The target is the bacterial ribonuclease VapC.

Target sequence: MICIDTNVLVRYLVQDDPEQSVLANRLIDGLSAECPGFIALLTLAELVWVLRRAYGYRRELIQQALAAILTTVEFHIEDRPLALAALQAYENGCGDYADCLIVHGALRAGCETIYTFDRKAARHAGFRLLA

Starting nanobody, numbered sequentially: QVQLQESGGGLVQAGGSLRLSCAASGRTSSIHAMGWFRQAPGKEREFVATITRRFGITYYTDSVKGRFTISRDNAKNTVYLQMNSLKPDDTAVYYCAAREYGLKLSEDAGDVDYWGQGTQVTVSS

Structure prediction before any mutation:
Amino acid sequence: MICIDTNVLVRYLVQDDPEQSVLANRLIDGLSAECPGFIALLTLAELVWVLRRAYGYRRELIQQALAAILTTVEFHIEDRPLALAALQAYENGCGDYADCLIVHGALRAGCETIYTFDRKAARHAGFRLLA
Amino acid sequence: QVQLQESGGGLVQAGGSLRLSCAASGRTSSIHAMGWFRQAPGKEREFVATITRRFGITYYTDSVKGRFTISRDNAKNTVYLQMNSLKPDDTAVYYCAAREYGLKLSEDAGDVDYWGQGTQVTVSS
């Protein structure tokens, strides 16, 4: 099993570097059930941030990319159920994808409340503004 | 080194549907996105829709969202444009387009590497 970093996923998805995208294609297209690619939750959060900030991807396109990654059988996601729950929340308008991962991680851990200084985040269920 | 062949154009009444097809042949392994542009008489070519080879990510111009659906048959190297609820303003020559790379939300015809010959779509009122 090999680990796939954020920049490799970016090259594979965006196809914006003729040399590195070809290398990313060969690596990812060569994965199998016997040799899957590991993807960390942090990598997914970073990917979303990079696609939004560096590439200007709209939420709709990011949702499609996340859905494709999370349904690829050759990818071993660090916590696929958590990543999928966060994607569903993201599709329903829950903040940024990283916030959705935090919420669902906190719920799984049995947290009663999520404290934040972010007034926009405090509007979501389970959050409390720390004042 | 890539050839694009469109089909499925024709005459249809407003509110009707058409399905366009574009088959790619030649050195198709270098193609990372395919899509459609259209050109009405006296106007510039305008972007309609694109679909990526990797992950099948789709993007549409605002005027066709909800009415047009782009899809891809990877085994046939073919993309389709299902056009529903057609309006007279959709009347144009529709061109298949392909790109070797550069998937960032580019609606610019100058970024297209290969063009088809075009197929006429006419929507009567």

All structures and outcomes here are computed predictions, untested by experiment.

The first mutant is R54→N in CDR2, where the arginine lies against the target's Y12, hydrogen-bonds to N25 and forms a salt bridge with D29. With this substitution, the predicted interaction is reinforced, and the mutant becomes the baseline, the best design so far. Asparagine keeps the Y12 and N25 contacts and adds a hydrogen bond to the Y12 backbone, which its short amide seems well placed to reach. The binder's R53 takes over the salt bridge.

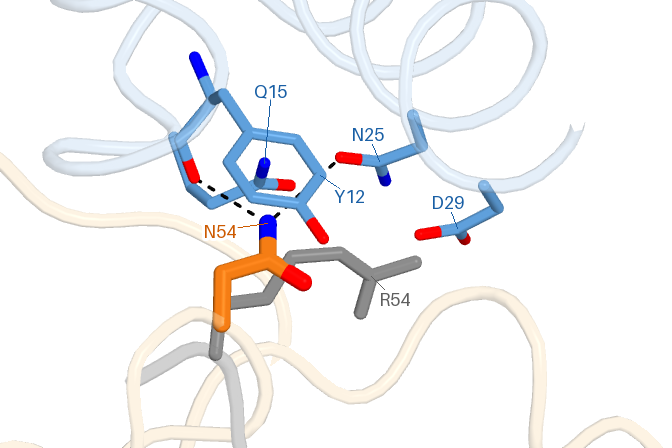
R54→N near target Y12, N25 and D29, with the old side chain gray, the new one orange and target residues blue. Here and below, any dashes link polar atoms that lie close in one sampled model; the text counts only contacts that most of the models share.

H32→N/N54→R replaces a CDR1 histidine resting on the target's Q15 and undoes the first substitution. The model predicts a large loss in affinity and cannot place the binder reliably. This is simply the starting design with N32, so losing the histidine ring is probably part of the problem.

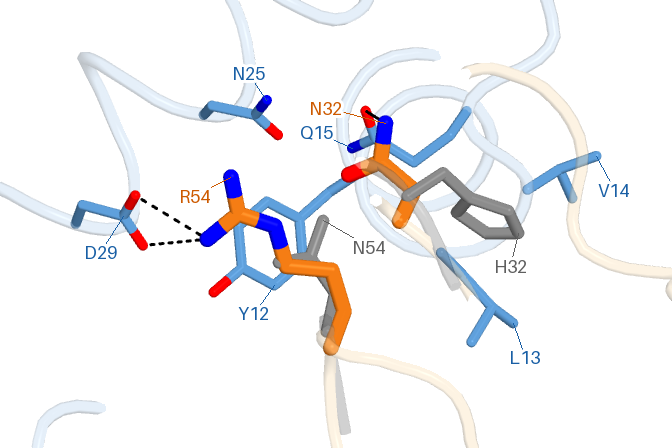
H32→N/N54→R near target Y12, Q15, N25 and D29.

F55→I alters a CDR2 residue nestled among the target's Y12, L13, A68, I69 and F75. This mutant is expected to fall far short of the baseline, with no dependable binding geometry. Isoleucine is also hydrophobic, but its smaller, branched shape probably cannot fill this patch as a flat ring does.

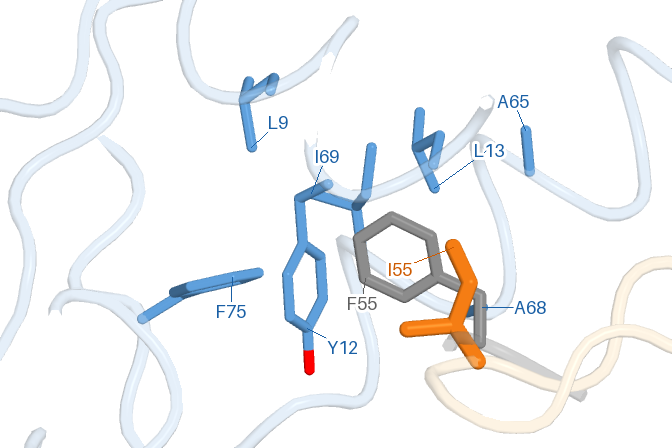
F55→I among target Y12, L13, A68, I69 and F75.

N54→S/Y101→H changes the amide bonded to the target's Y12 and N25, along with a CDR3 tyrosine lying on P18. This binder is predicted to bind much more weakly, and its placement is uncertain. Serine may be too short to make both hydrogen bonds, though the histidine could also be responsible.

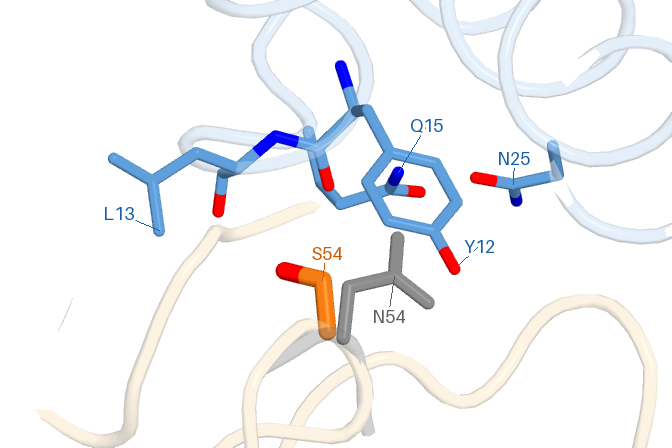
N54→S laid onto the earlier design's pose, near target Y12 and N25.

Y101→N/L105→F swaps two CDR3 residues that touch the target's P18 and L61, respectively. The change helps predicted binding, and the baseline takes on both substitutions. N101 only grazes Q15, while F105 spans the target's Y57 and L61. The binder's K104 also meets Y57, and H32 gains a hydrogen bond to Q15. Broader hydrophobic coverage is a plausible reason, although neither substitution is tried alone.

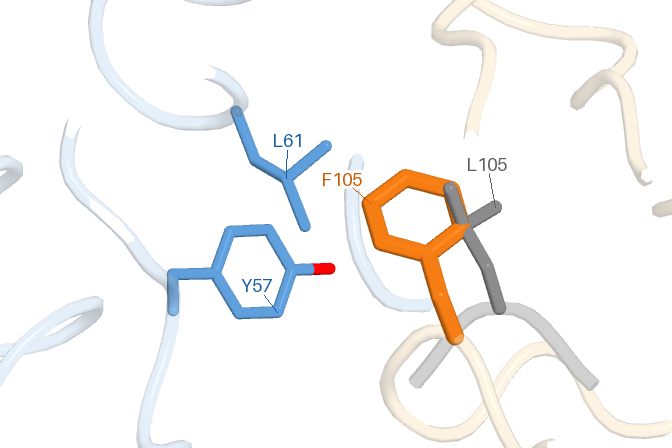
L105→F beside target Y57 and L61.

G56→I/F105→Y replaces that new ring and a CDR2 glycine that brushes the target's Q64. By the model's reckoning, this is a weaker binder than the baseline. Y105 keeps the same partners, I56 finds no lasting contact, and the binder's K104 leaves the target's Y57. The loop may need glycine's flexibility, or the added hydroxyl may suit this patch poorly.

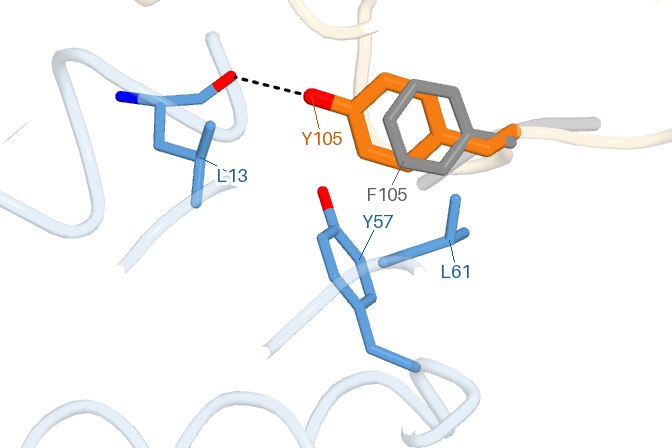
F105→Y near target L13, Y57 and L61.

In R53→K/L103→G, the CDR2 arginine has by now no stable partner, while the CDR3 leucine makes a backbone-to-backbone hydrogen bond with the target's V14. The modelled interaction is strengthened, making this the new baseline. K53 stays unengaged, and G103 just skims the target's V14, Q15 and D16. The binder's H32 also loses its hydrogen bond to Q15, and K104 its contact with Y57, so the contacts do not explain the gain.

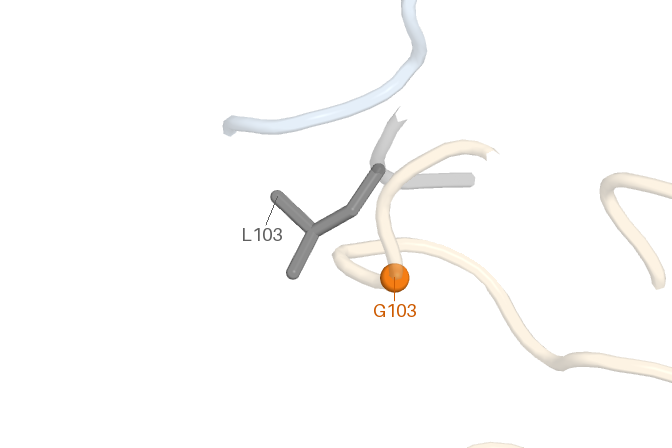
L103→G, with the old binder laid onto the new pose and no target residue close enough to draw.

H32→Y/G102→R changes two neighbors of the target's Q15: the histidine leans on it, and the CDR3 glycine bonds to it backbone to backbone. The binder is expected to lose affinity relative to the baseline. Y32 still rests on Q15, but R102 only grazes V14 and Q15, and the backbone bond disappears. A side chain at 102 may hinder that close approach.

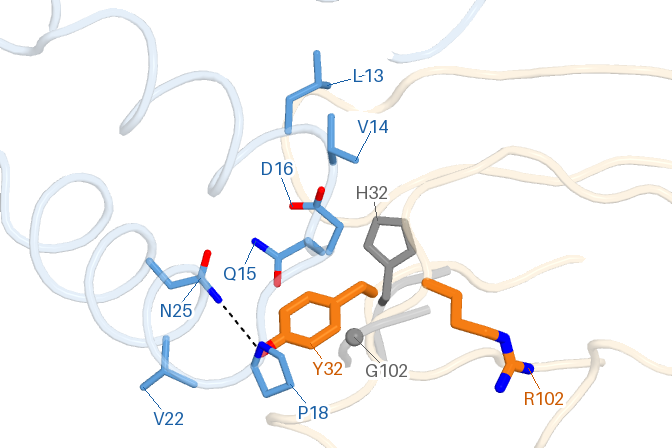
H32→Y/G102→R near target V14, Q15 and D16.

N54→R, this time alone, removes the amide that bonds to the target's N25 and Y12 backbone. The mutant is predicted to fall short of the baseline. Arginine touches the target's Y12 and Q15, bonds to N25 and restores the D29 salt bridge, but gives up the backbone bond. That snug hydrogen bond appears to be worth more here than a charge pair on a long, flexible side chain.

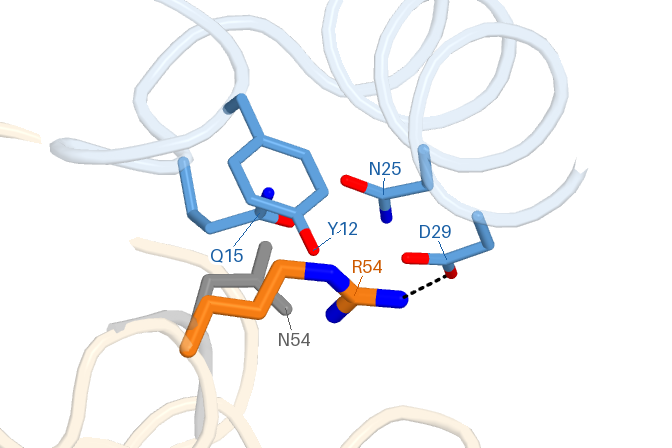
N54→R near target Y12, Q15, N25 and D29.

I57→F/A109→P replaces a CDR2 isoleucine seated against the target's L13, L61, Q64 and A65, plus a CDR3 alanine with no regular contact. Computed binding is far weaker, and no convincing complex emerges. The ring may crowd the target's helix, or proline may distort CDR3.

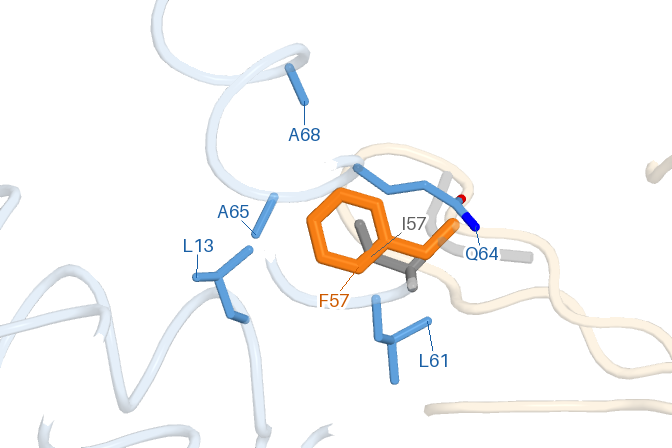
I57→F among target L13, L61, Q64 and A65.

K53→R/K104→F changes lysines in CDR2 and CDR3, neither of which holds on to the target. The change hurts predicted binding. R53 regains its salt bridge with the target's D29 and F104 settles on L61, so the new contacts offer no clear reason for the loss.

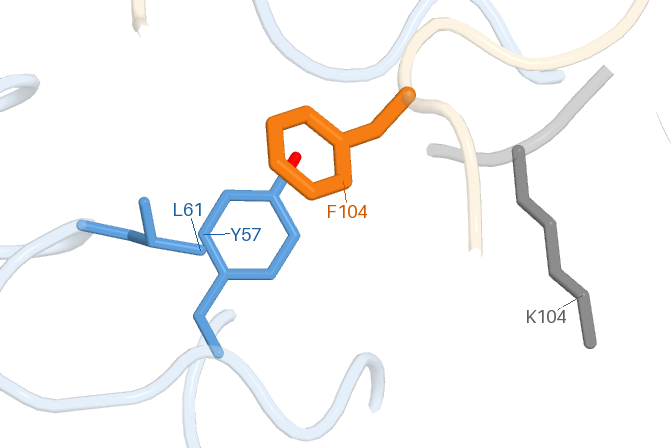
K104→F near target Y57 and L61, with the old binder laid onto the new pose.

I57→F/G102→K alters the isoleucine on the target's L13, L61, Q64 and A65, and the glycine bonded to the Q15 backbone. The model rates this a much weaker binder than the baseline and finds no trustworthy orientation. Both substitutions add bulk at close contacts, and either could be the cause.

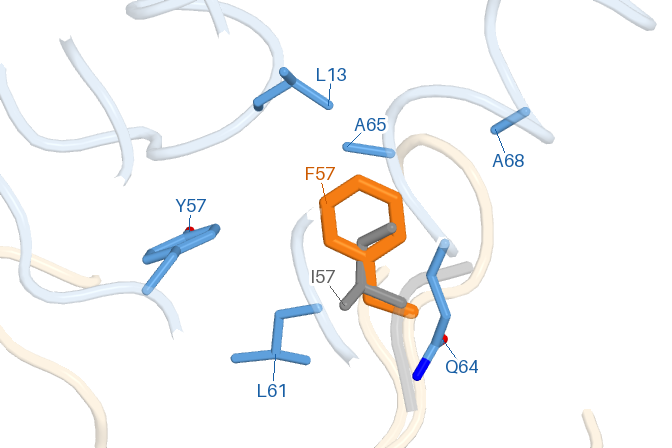
I57→F near target L13, Y57, L61, Q64 and A65.

R99→Y/K104→F replaces two positively charged CDR3 residues that lack stable target contacts. The predicted interaction is reinforced, and both substitutions join the baseline. Y99 stays clear of the target, while F104 now lies on V14 and Q15 instead of L61. The binder's H32 recovers its hydrogen bond to Q15, though its I57 leaves the target's L13 and its Y59 loses a hydrogen bond to the target's R58. Since F104 also appeared in a losing mutant, its value probably depends on the surrounding residues and where the ring lands.

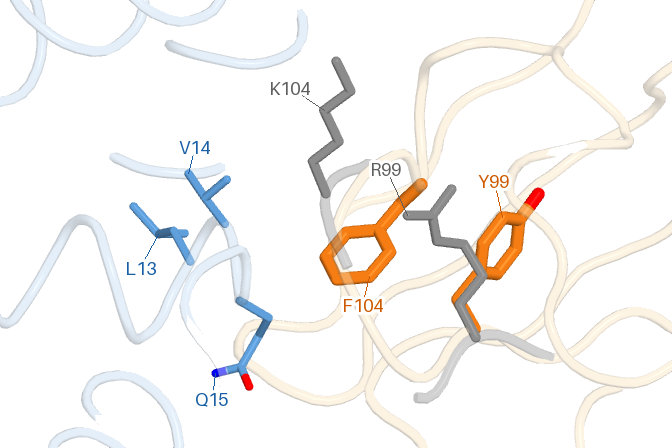
R99→Y/K104→F near target L13, V14 and Q15, with the old binder laid onto the new pose.

I57→F/N101→G changes the isoleucine, now against the target's Q64 and A65, and an asparagine that lightly touches Q15 and P18. Predicted affinity drops steeply, and the binder has no reliable placement. All three mutants carrying F57 fare this way, which suggests the ring is too large, although it is never tested alone.

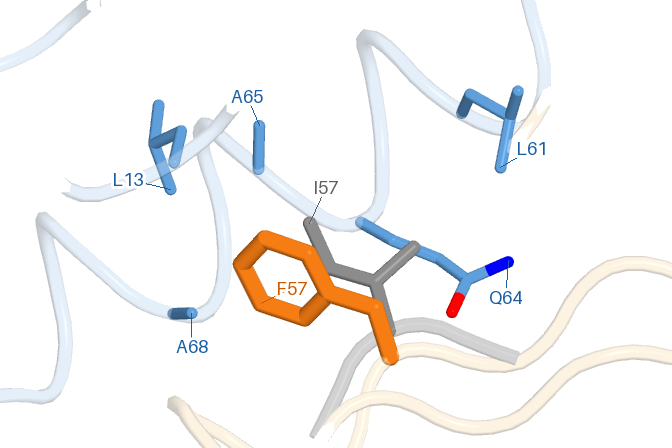
I57→F near target L13, Q64, A65 and A68.

T58→I/G102→L replaces a CDR2 threonine that hydrogen-bonds to the target's Q64 through both backbone and side chain, and the glycine bonded to Q15. The mutant is expected to trail the baseline. I58 keeps only a faint contact with Q64. L102 rests on the target's V14 and makes backbone hydrogen bonds to V14 and Y57, and N101 reaches D16. However, the binder's F104 leaves V14 and Q15, and its F105 leaves Y57. The lost Q64 bonds and ring contacts probably outweigh the additions.

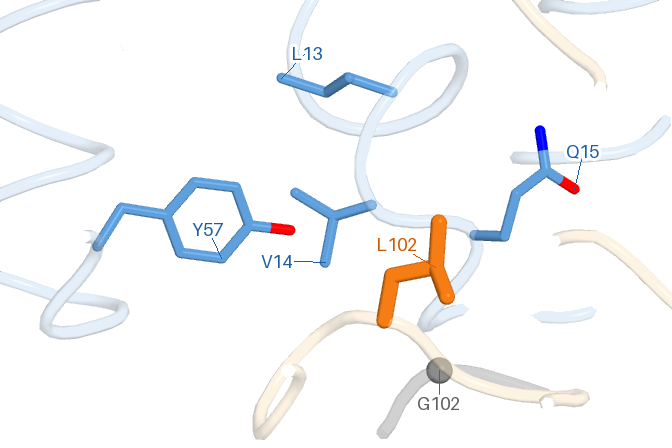
G102→L near target V14, Q15 and Y57.

The best design is therefore the baseline carrying R53→K/R54→N/R99→Y/Y101→N/L103→G/K104→F/L105→F. It is predicted to bind far better than the starting nanobody, with a confidently modelled interface.

Final sequence: QVQLQESGGGLVQAGGSLRLSCAASGRTSSIHAMGWFRQAPGKEREFVATITKNFGITYYTDSVKGRFTISRDNAKNTVYLQMNSLKPDDTAVYYCAAYENGGFFSEDAGDVDYWGQGTQVTVSS

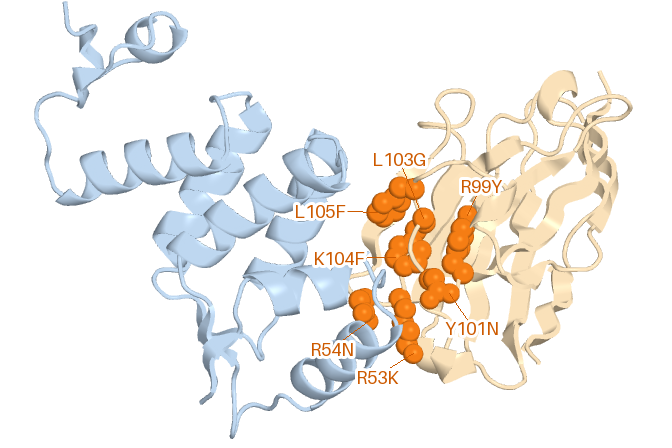
The final complex, with the target pale blue, the binder pale orange and side chains that differ from the start as orange spheres.

Against VapC, the predictions favor a CDR2 that fits the target's helices closely. Binder position 55 wants a phenylalanine for the patch formed by Y12, L13, A68, I69 and F75, and 54 an asparagine to bond with N25 and the Y12 backbone. A compact isoleucine at 57 and a hydrogen-bonding threonine at 58 suit the target's Q64 region. The binder's Y59 covers the target's L61, and its framework K65 pairs with the target's E60.

In the other loops, the predictions favor histidine at 32 and glycine at 102 to hold the target's Q15. They also favor phenylalanines at 104 and 105, provided the first lies on the target's V14 and Q15 and the second on Y57 and L61. They argue against isoleucine at 55, against chasing the D29 salt bridge with arginine and, less certainly because other substitutions came along, against added bulk at 57 or 102.